The target is a DUF2249 domain-containing protein from Campylobacterota.

Target sequence: MSEFTKIDLDARALEHPKPLEQAIRALRELNDENYLYMLHRKNPIPFIDLASEQGFQTLSREDETGNWHILIAKNPSVTLEELLRV

Starting nanobody (VHH) binder, numbered sequentially along the chain: QVQLVESGGGLVQAGGSLRLSCAASGFTGIILAMAWFRRAPGKEREFVAAILVSSGSTYYADSVKGRFTISRDHAKNTVSLQMNSLRPEDTAVYYCAANVGVDADIDDPEDYFYWGQGTRVTVSA

Backbone model:
């Protein structure tokens, strides 16, 4: 059974200097063995669009407190719903 | 330095058309979305339309669906708003905006970091 390494990014605590820079770096670090788990106050549709256009799987879900969980993976065998902690 | 410059505003009779254009320059980062907002006298800024740069997917406020079309020039970083079947309630200053962050909703003006100076559209009865 494969385990996938989590890249955690809590964007809620970031103002500038650049939440976007960290998110883009995480996308570049994606491989068949890891995935991005981002926590955010909003659903970052433009960023998800960028990731989806690069062929990554994406999932976003609002939790009961209004925070958004955004999961992105390169490996098509990843089931993002199973990695979601909402 | 980043600049967004709108053009194409003017006076038009109800039922008429206008095409707004927005030229973007000086960006050193990735633009994720471009949008049009408008502000009528005495009102808050209102979302009109947006386009996602990567996919080309478009979004519209309900009040303009079917009448307005947002498009992006493949040459780059130029967005247009074709406004048909104009009504007096479309009278506003129209602003072009650009989003380069991960913290943006598509229709929230607080999530757009760069703004043009606006172009005035007046629709007379």
């Amino acid at each position: 059974m494969s385990e996938f390494t989590k890249i955690d990014l809590d964007a809620r605590a970031l103002e500038h200097p650049k939440p976007l820079e960290q998110a883009i770096r995480a996308l570049r670090e994606l491989n068949d063995e890891n995935y991005l788990y981002m926590l955010h106050r909003k659903n970052p549709i433009p960023f998800i669009d960028l990731a989806s256009e690069q062929g990554f799987q994406t999932l976003s879900r609002e939790d009961e407190t209004g925070n958004w969980h955004i999961l992105i993976a390169k490996n098509p065998s990843v089931t993002l719903e199973e990695l979601l902690r909402v | 330095q980043v600049q967004l410059v709108e053009s194409g505003g003017g006076l038009v009779q109800a039922g008429g058309s206008l095409r707004l254009s927005c030229a973007a320059s000086g960006f050193t980062g990735i633009i994720l979305a471009m949008a049009w907002f408008r502000r009528a006298p005495g009102k808050e800024r209102e979302f009109v339309a947006a386009i996602l740069v990567s996919s080309g997917s478009t979004y519209y406020a309900d009040s303009v669906k079917g009448r307005f079309t947002i498009s992006r020039d493949h040459a780059k970083n130029t967005v247009s708003l074709q406004m048909n079947s104009l009504r007096p309630e479309d009278t506003a200053v129209y602003y072009c905006a650009a989003n380069v962050g991960v913290d943006a909703d598509i229709d929230d003006p607080e999530d757009y970091f760069y703004w043009g100076q606006g172009t005035r559209v007046t629709v007379s009865a």

All structures and binding effects were predicted from computer-generated interfaces, and none was measured.

## Variant 1: G101N/V102N

With G101N/V102N installed in CDR3, the binder was predicted to equal the starting design, which remained the reference (the best design so far). Position 101 went from grazing target L20 to grazing target H16. Like the valine, N102 packed against target P19, L20 and F47, but it traded a backbone hydrogen bond to target H40 for packing. Asparagine is close to valine in size, which may have made its polarity tolerable.

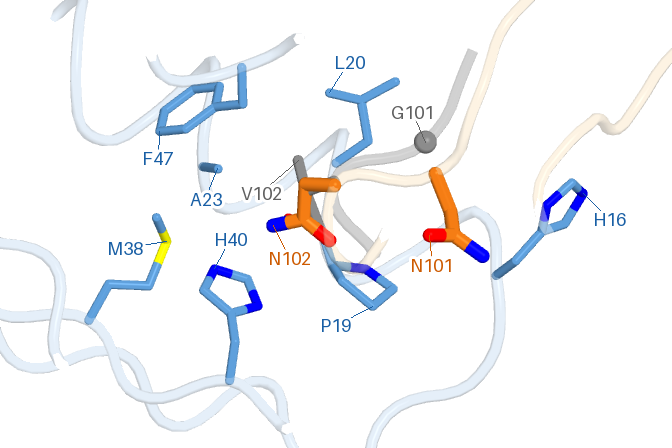
G101N/V102N, with old side chains in gray, new ones in orange and target residues, including H16, L20, H40 and F47, in blue. Dashes in these pictures mark polar contacts in a single prediction; only those that persist from model to model count as bonds in the text.

## Variant 2: G101A

The computed read on G101A was probably no real difference in affinity. Alanine added a methyl group to CDR3 but, like glycine, only brushed target L20. The edit was not kept.

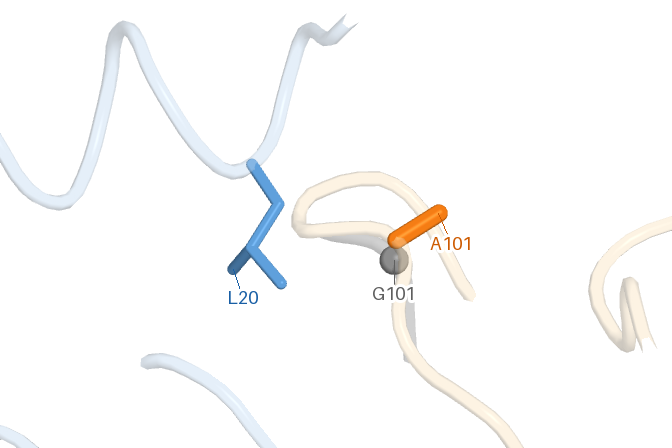
G101A beside target L20.

## Variant 3: A104V

Introducing A104V in CDR3 gave no shift in predicted binding. Alanine had lightly touched target N43, P44, I45 and P46, whereas the larger valine packed against P46. That firmer nonpolar contact brought no evident benefit, and the reference stood.

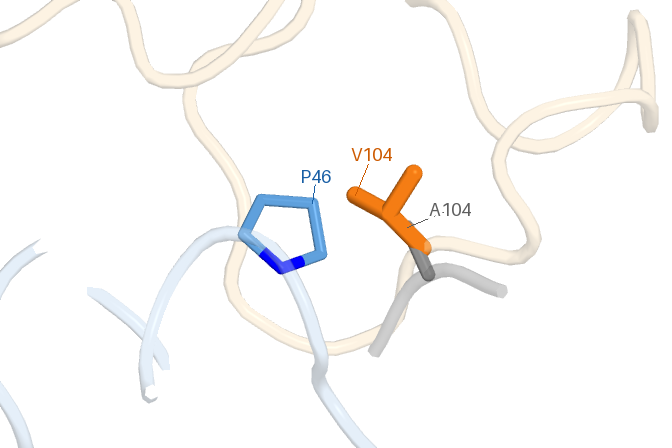
A104V beside target P46.

## Variant 4: S55R

Carrying S55R in CDR2, the binder formed a weaker predicted interaction than the reference did. Serine had made backbone and side-chain hydrogen bonds to target D49 and rested against target E53. Arginine might seem suited to those acidic neighbours, but the variant could not be placed reliably on the target. Perhaps the site needed serine's short reach more than a positive charge.

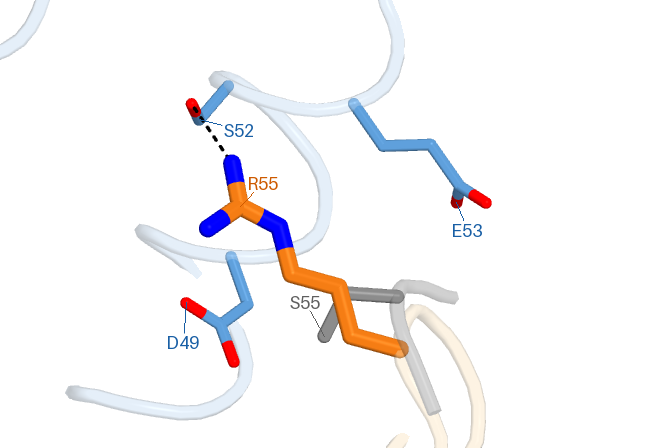
S55R with target D49, S52 and E53.

## Variant 5: D108A

With D108A introduced in CDR3, predicted affinity held steady. Aspartate had formed a salt bridge with target K42, and alanine made no lasting contact. The bridge appeared dispensable, possibly because binder D111 also paired with that lysine. The reference was unchanged.

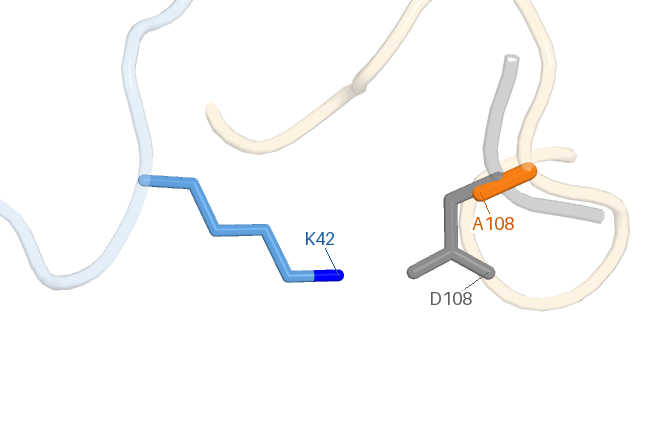
D108A with target K42.

## Variant 6: G29L/I30P

With G29L/I30P installed in CDR1, the design was modelled as a superior binder and became the reference. G29 had made no consistent contact, whereas leucine packed against target L20. I30 had only skimmed target L20 and I24, whereas proline settled against both. Covering this nonpolar helix surface plausibly helped, and proline may have stiffened the loop, but the two contributions could not be separated.

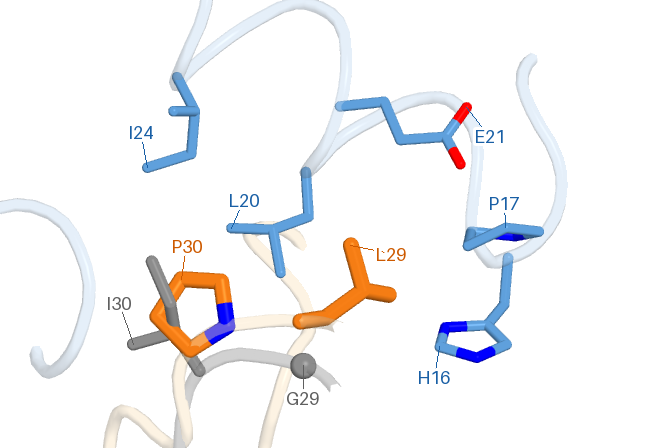
G29L/I30P with target H16, P17, L20, E21 and I24.

## Variant 7: S54A/A104V

The prediction for S54A/A104V was probably no real change in affinity. In CDR2, A54 kept serine's packing against target D49 and E53 and added L50. In CDR3, V104 made only glancing contacts around target P46, much as alanine had. Binder L32 also reached target L20, but the added contacts did not displace the reference.

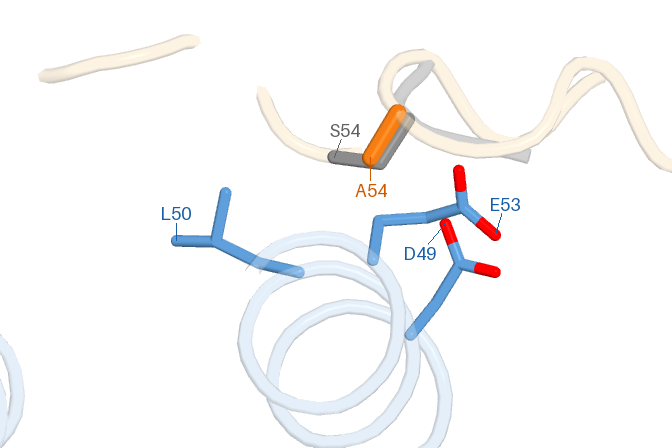
S54A with target D49, L50 and E53.

## Variant 8: S55R/V102I

Introducing S55R/V102I brought a decline in predicted binding. The edits replaced both the serine bonded to target D49 and the valine nestled against target P19, L20 and F47. No dependable bound structure emerged, so the new contacts were unknown. S55R had been harmful alone and could account for the loss, leaving the effect of V102I unresolved.

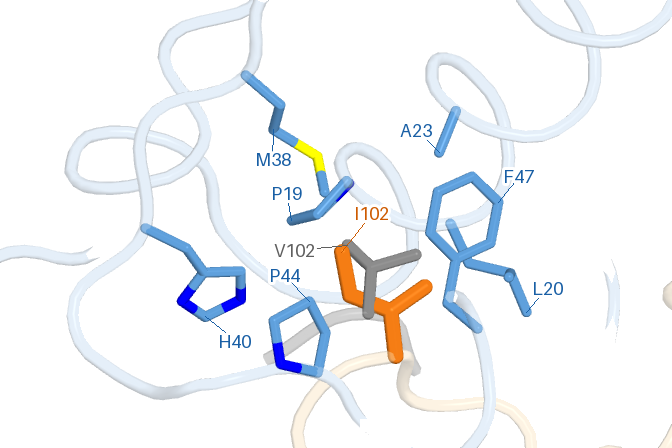
V102I among target residues including P19, L20, H40 and F47.

## Variant 9: G101Y/D108Y

Carrying G101Y/D108Y in CDR3, the binder was expected to hold the target more weakly than the reference. G101 had grazed target L20 and D108 had paired with target K42, but the variant's binding geometry was uncertain. Since alanine had been tolerated at each position, aromatic bulk at one or both seemed a likelier cause than the missing salt bridge.

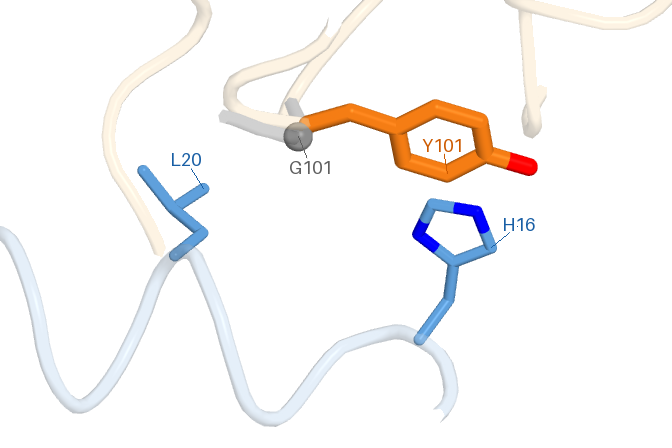
G101Y with target H16 and L20.

## Variant 10: S54A/I106F

With S54A/I106F introduced, predicted affinity rose, and both edits entered the reference. A54 again added target L50 to its contacts. In CDR3, isoleucine had packed against target I45 and P46, while phenylalanine lay against I45 alone.

Elsewhere, binder L29, L32 and V100 gained packing with target E21, L20 and P46, respectively. Binder P30 lost target L20, and V102 lost its backbone hydrogen bond to target H40. S54A had brought no gain alongside A104V, which hinted that the aromatic ring mattered, though this pair alone could not establish it.

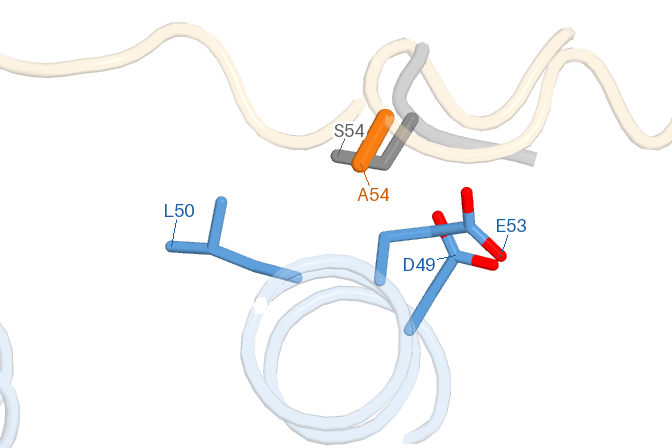
S54A beside target D49, L50 and E53.

## Variant 11: D103R/F113A

With D103R/F113A installed in CDR3, the design was predicted to be an inferior binder. R103 still packed against target H40, but it put a positive charge near target K42 in place of a negative one. A113 still met target H16, with far less surface than phenylalanine. Repulsion, loss of the ring or both may have outweighed the contacts that binder V102 gained with target H40.

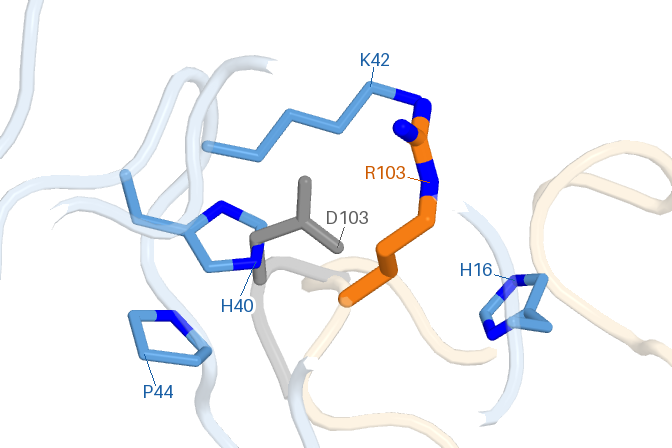
D103R with target H16, H40, K42 and P44.

## Variant 12: A104S/F113W

The computed verdict on A104S/F113W was probably no real difference in affinity. Serine, like alanine, only brushed target N43 through P46, and tryptophan preserved aromatic packing against target H16. Binder V102 recovered its backbone hydrogen bond to target H40 without evident benefit. Neither edit was kept.

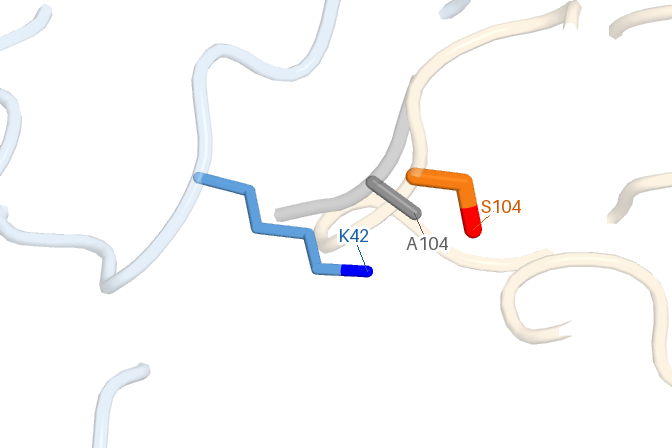
A104S with target K42.

## Variant 13: V102I/D108N

Introducing V102I/D108N produced a decline in modelled binding. Isoleucine retained valine's contacts with target P19, A23 and F47 and added L20, M38 and H40, including a backbone hydrogen bond to H40. N108 reduced the salt bridge with target K42 to a faint touch. Meanwhile, binder L29, L32 and V100 lost the packing gained in variant 10.

Because D108A had been neutral in an earlier reference, the larger residue at 102 may have unsettled the wider fit, although neither edit was tested alone. A richer set of local contacts did not guarantee a better interface.

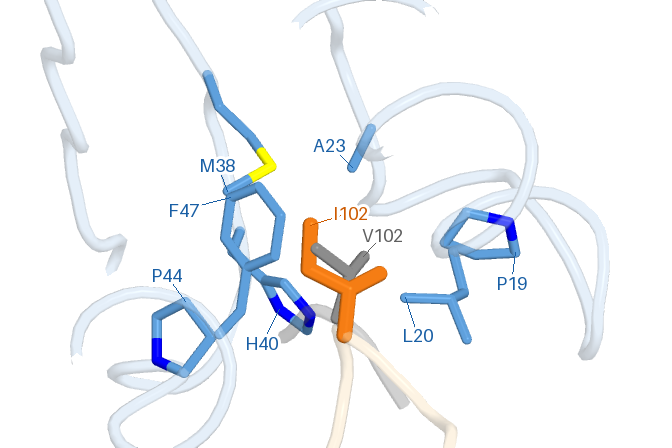
V102I with target P19, L20, A23, M38, H40, P44 and F47.

## Variant 14: P30Y/D105I

Carrying P30Y/D105I, the binder formed a far weaker predicted interaction than the reference. Tyrosine kept proline's contact with target I24 and added L20, but binder L29 and L32 both lost that leucine, and L29 also lost target E21. In CDR3, D105 had loosely touched target K42, N43, I45 and P46, while isoleucine brushed only N43. Tyrosine may have crowded out its neighbours, and removing an acid near target K42 may have added to the cost.

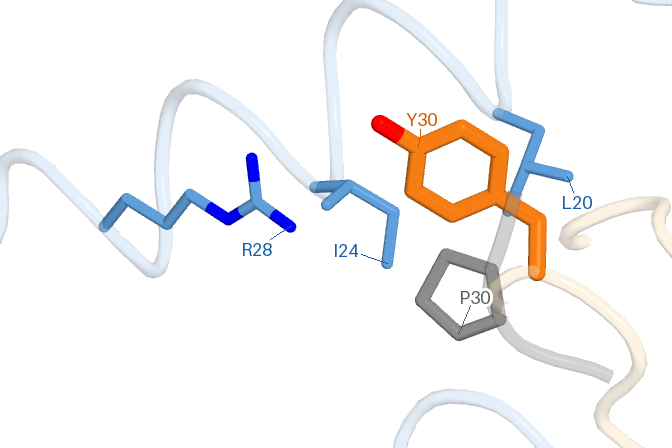
P30Y with target L20, I24 and R28.

## Variant 15: P30I/F113M

With P30I/F113M introduced, computed affinity fell. Restoring isoleucine replaced proline's packing against target I24 with faint contacts to L20 and I24, while methionine lost the ring's contact with target H16. Binder L29, L32 and V100 also gave up packing. The result fitted a preference for proline at 30, an aromatic residue at 113, or both.

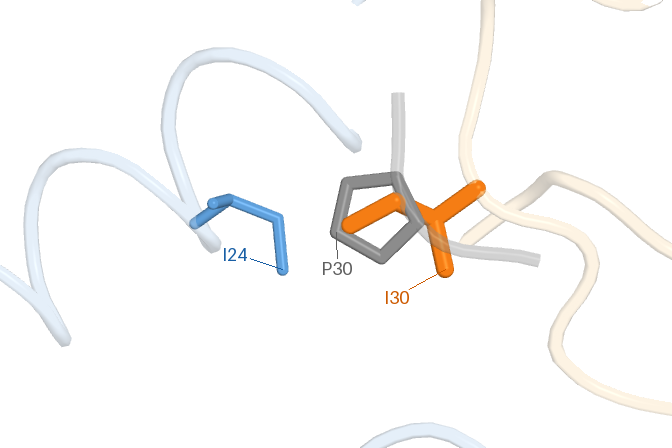
P30I beside target I24.

## Variant 16: A104V

With A104V installed, the design was predicted to be a superior binder and became the reference. Valine replaced alanine's light touches with packing against target P46. Binder V102 gained target M38, H40 and P44 while losing A23, and binder A33 and V100 lost their packing against target P46.

The same edit had been neutral in variant 3, so its value apparently depended on the surrounding residues. This design also differed from variant 7 only by I106F, suggesting that F106 and V104 worked together.

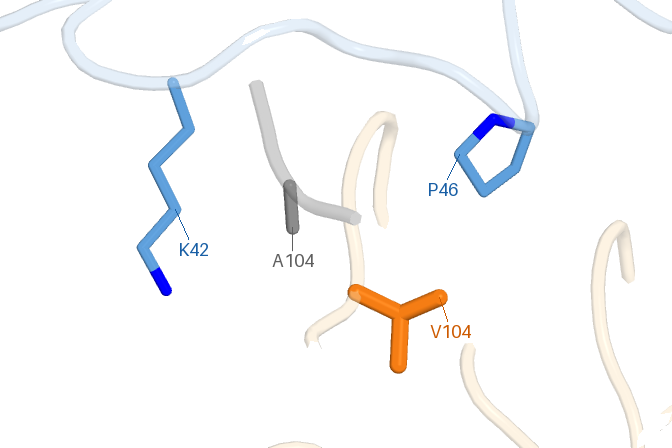
A104V with target K42 and P46.

## Variant 17: A54R/D105R

The computed read on A54R/D105R was probably a large loss in affinity. A54 had fitted against target D49, L50 and E53, and D105 had formed a salt bridge with target K42 in this reference. No trustworthy arrangement of the new complex emerged. Crowding at 54 and charge repulsion at 105 were both plausible causes.

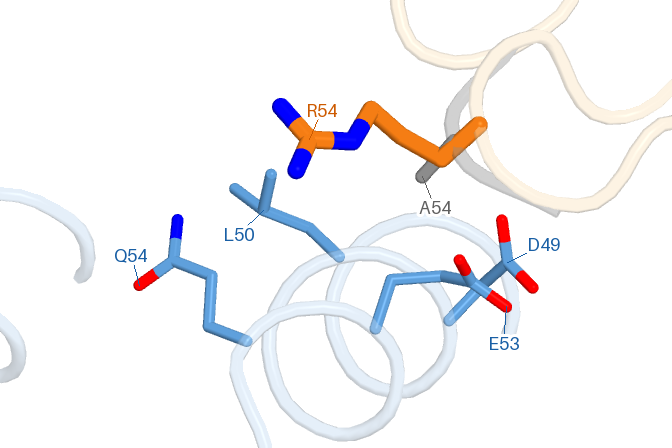
A54R with target D49, L50, E53 and Q54.

## The final design and what the target wants

The best design was variant 16, which carried G29L/I30P/S54A/A104V/I106F. It had a confidently modelled interface and was predicted to bind far better than the starting nanobody.

Final sequence: QVQLVESGGGLVQAGGSLRLSCAASGFTLPILAMAWFRRAPGKEREFVAAILVASGSTYYADSVKGRFTISRDHAKNTVSLQMNSLRPEDTAVYYCAANVGVDVDFDDPEDYFYWGQGTRVTVSA

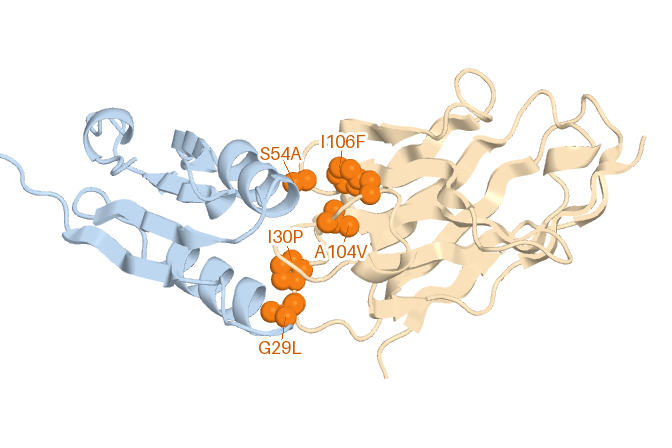
The final complex, with the target in pale blue, the binder in pale orange and side chains that differ from the start as orange spheres.

The predictions favored nonpolar cover for two helical patches on the target. Binder L29 and P30 covered the patch around target L20 and I24, binder L52 and V104 met target P46, and binder L32 and V102 spanned both patches by touching target L20 and F47. Valine at 104 helped only in the design that also carried aromatic F106. Beside target D49 and E53, the predictions favored small binder residues: alanine or serine at 54 and a hydrogen-bonding serine at 55.

Around target K42, they favored acidic partners, with binder D103, D105 and D111 all forming salt bridges in the final model, although D108 had been dispensable in the starting design. Against target H16, either phenylalanine or tryptophan suited binder position 113.

The clearest thing to avoid was arginine at binder position 55. On the less certain evidence of paired edits, the predictions also disfavored arginine at 54, 103 or 105, tyrosine at 101 or 108, isoleucine at 102 or 105, and giving up P30 or the aromatic ring at 113.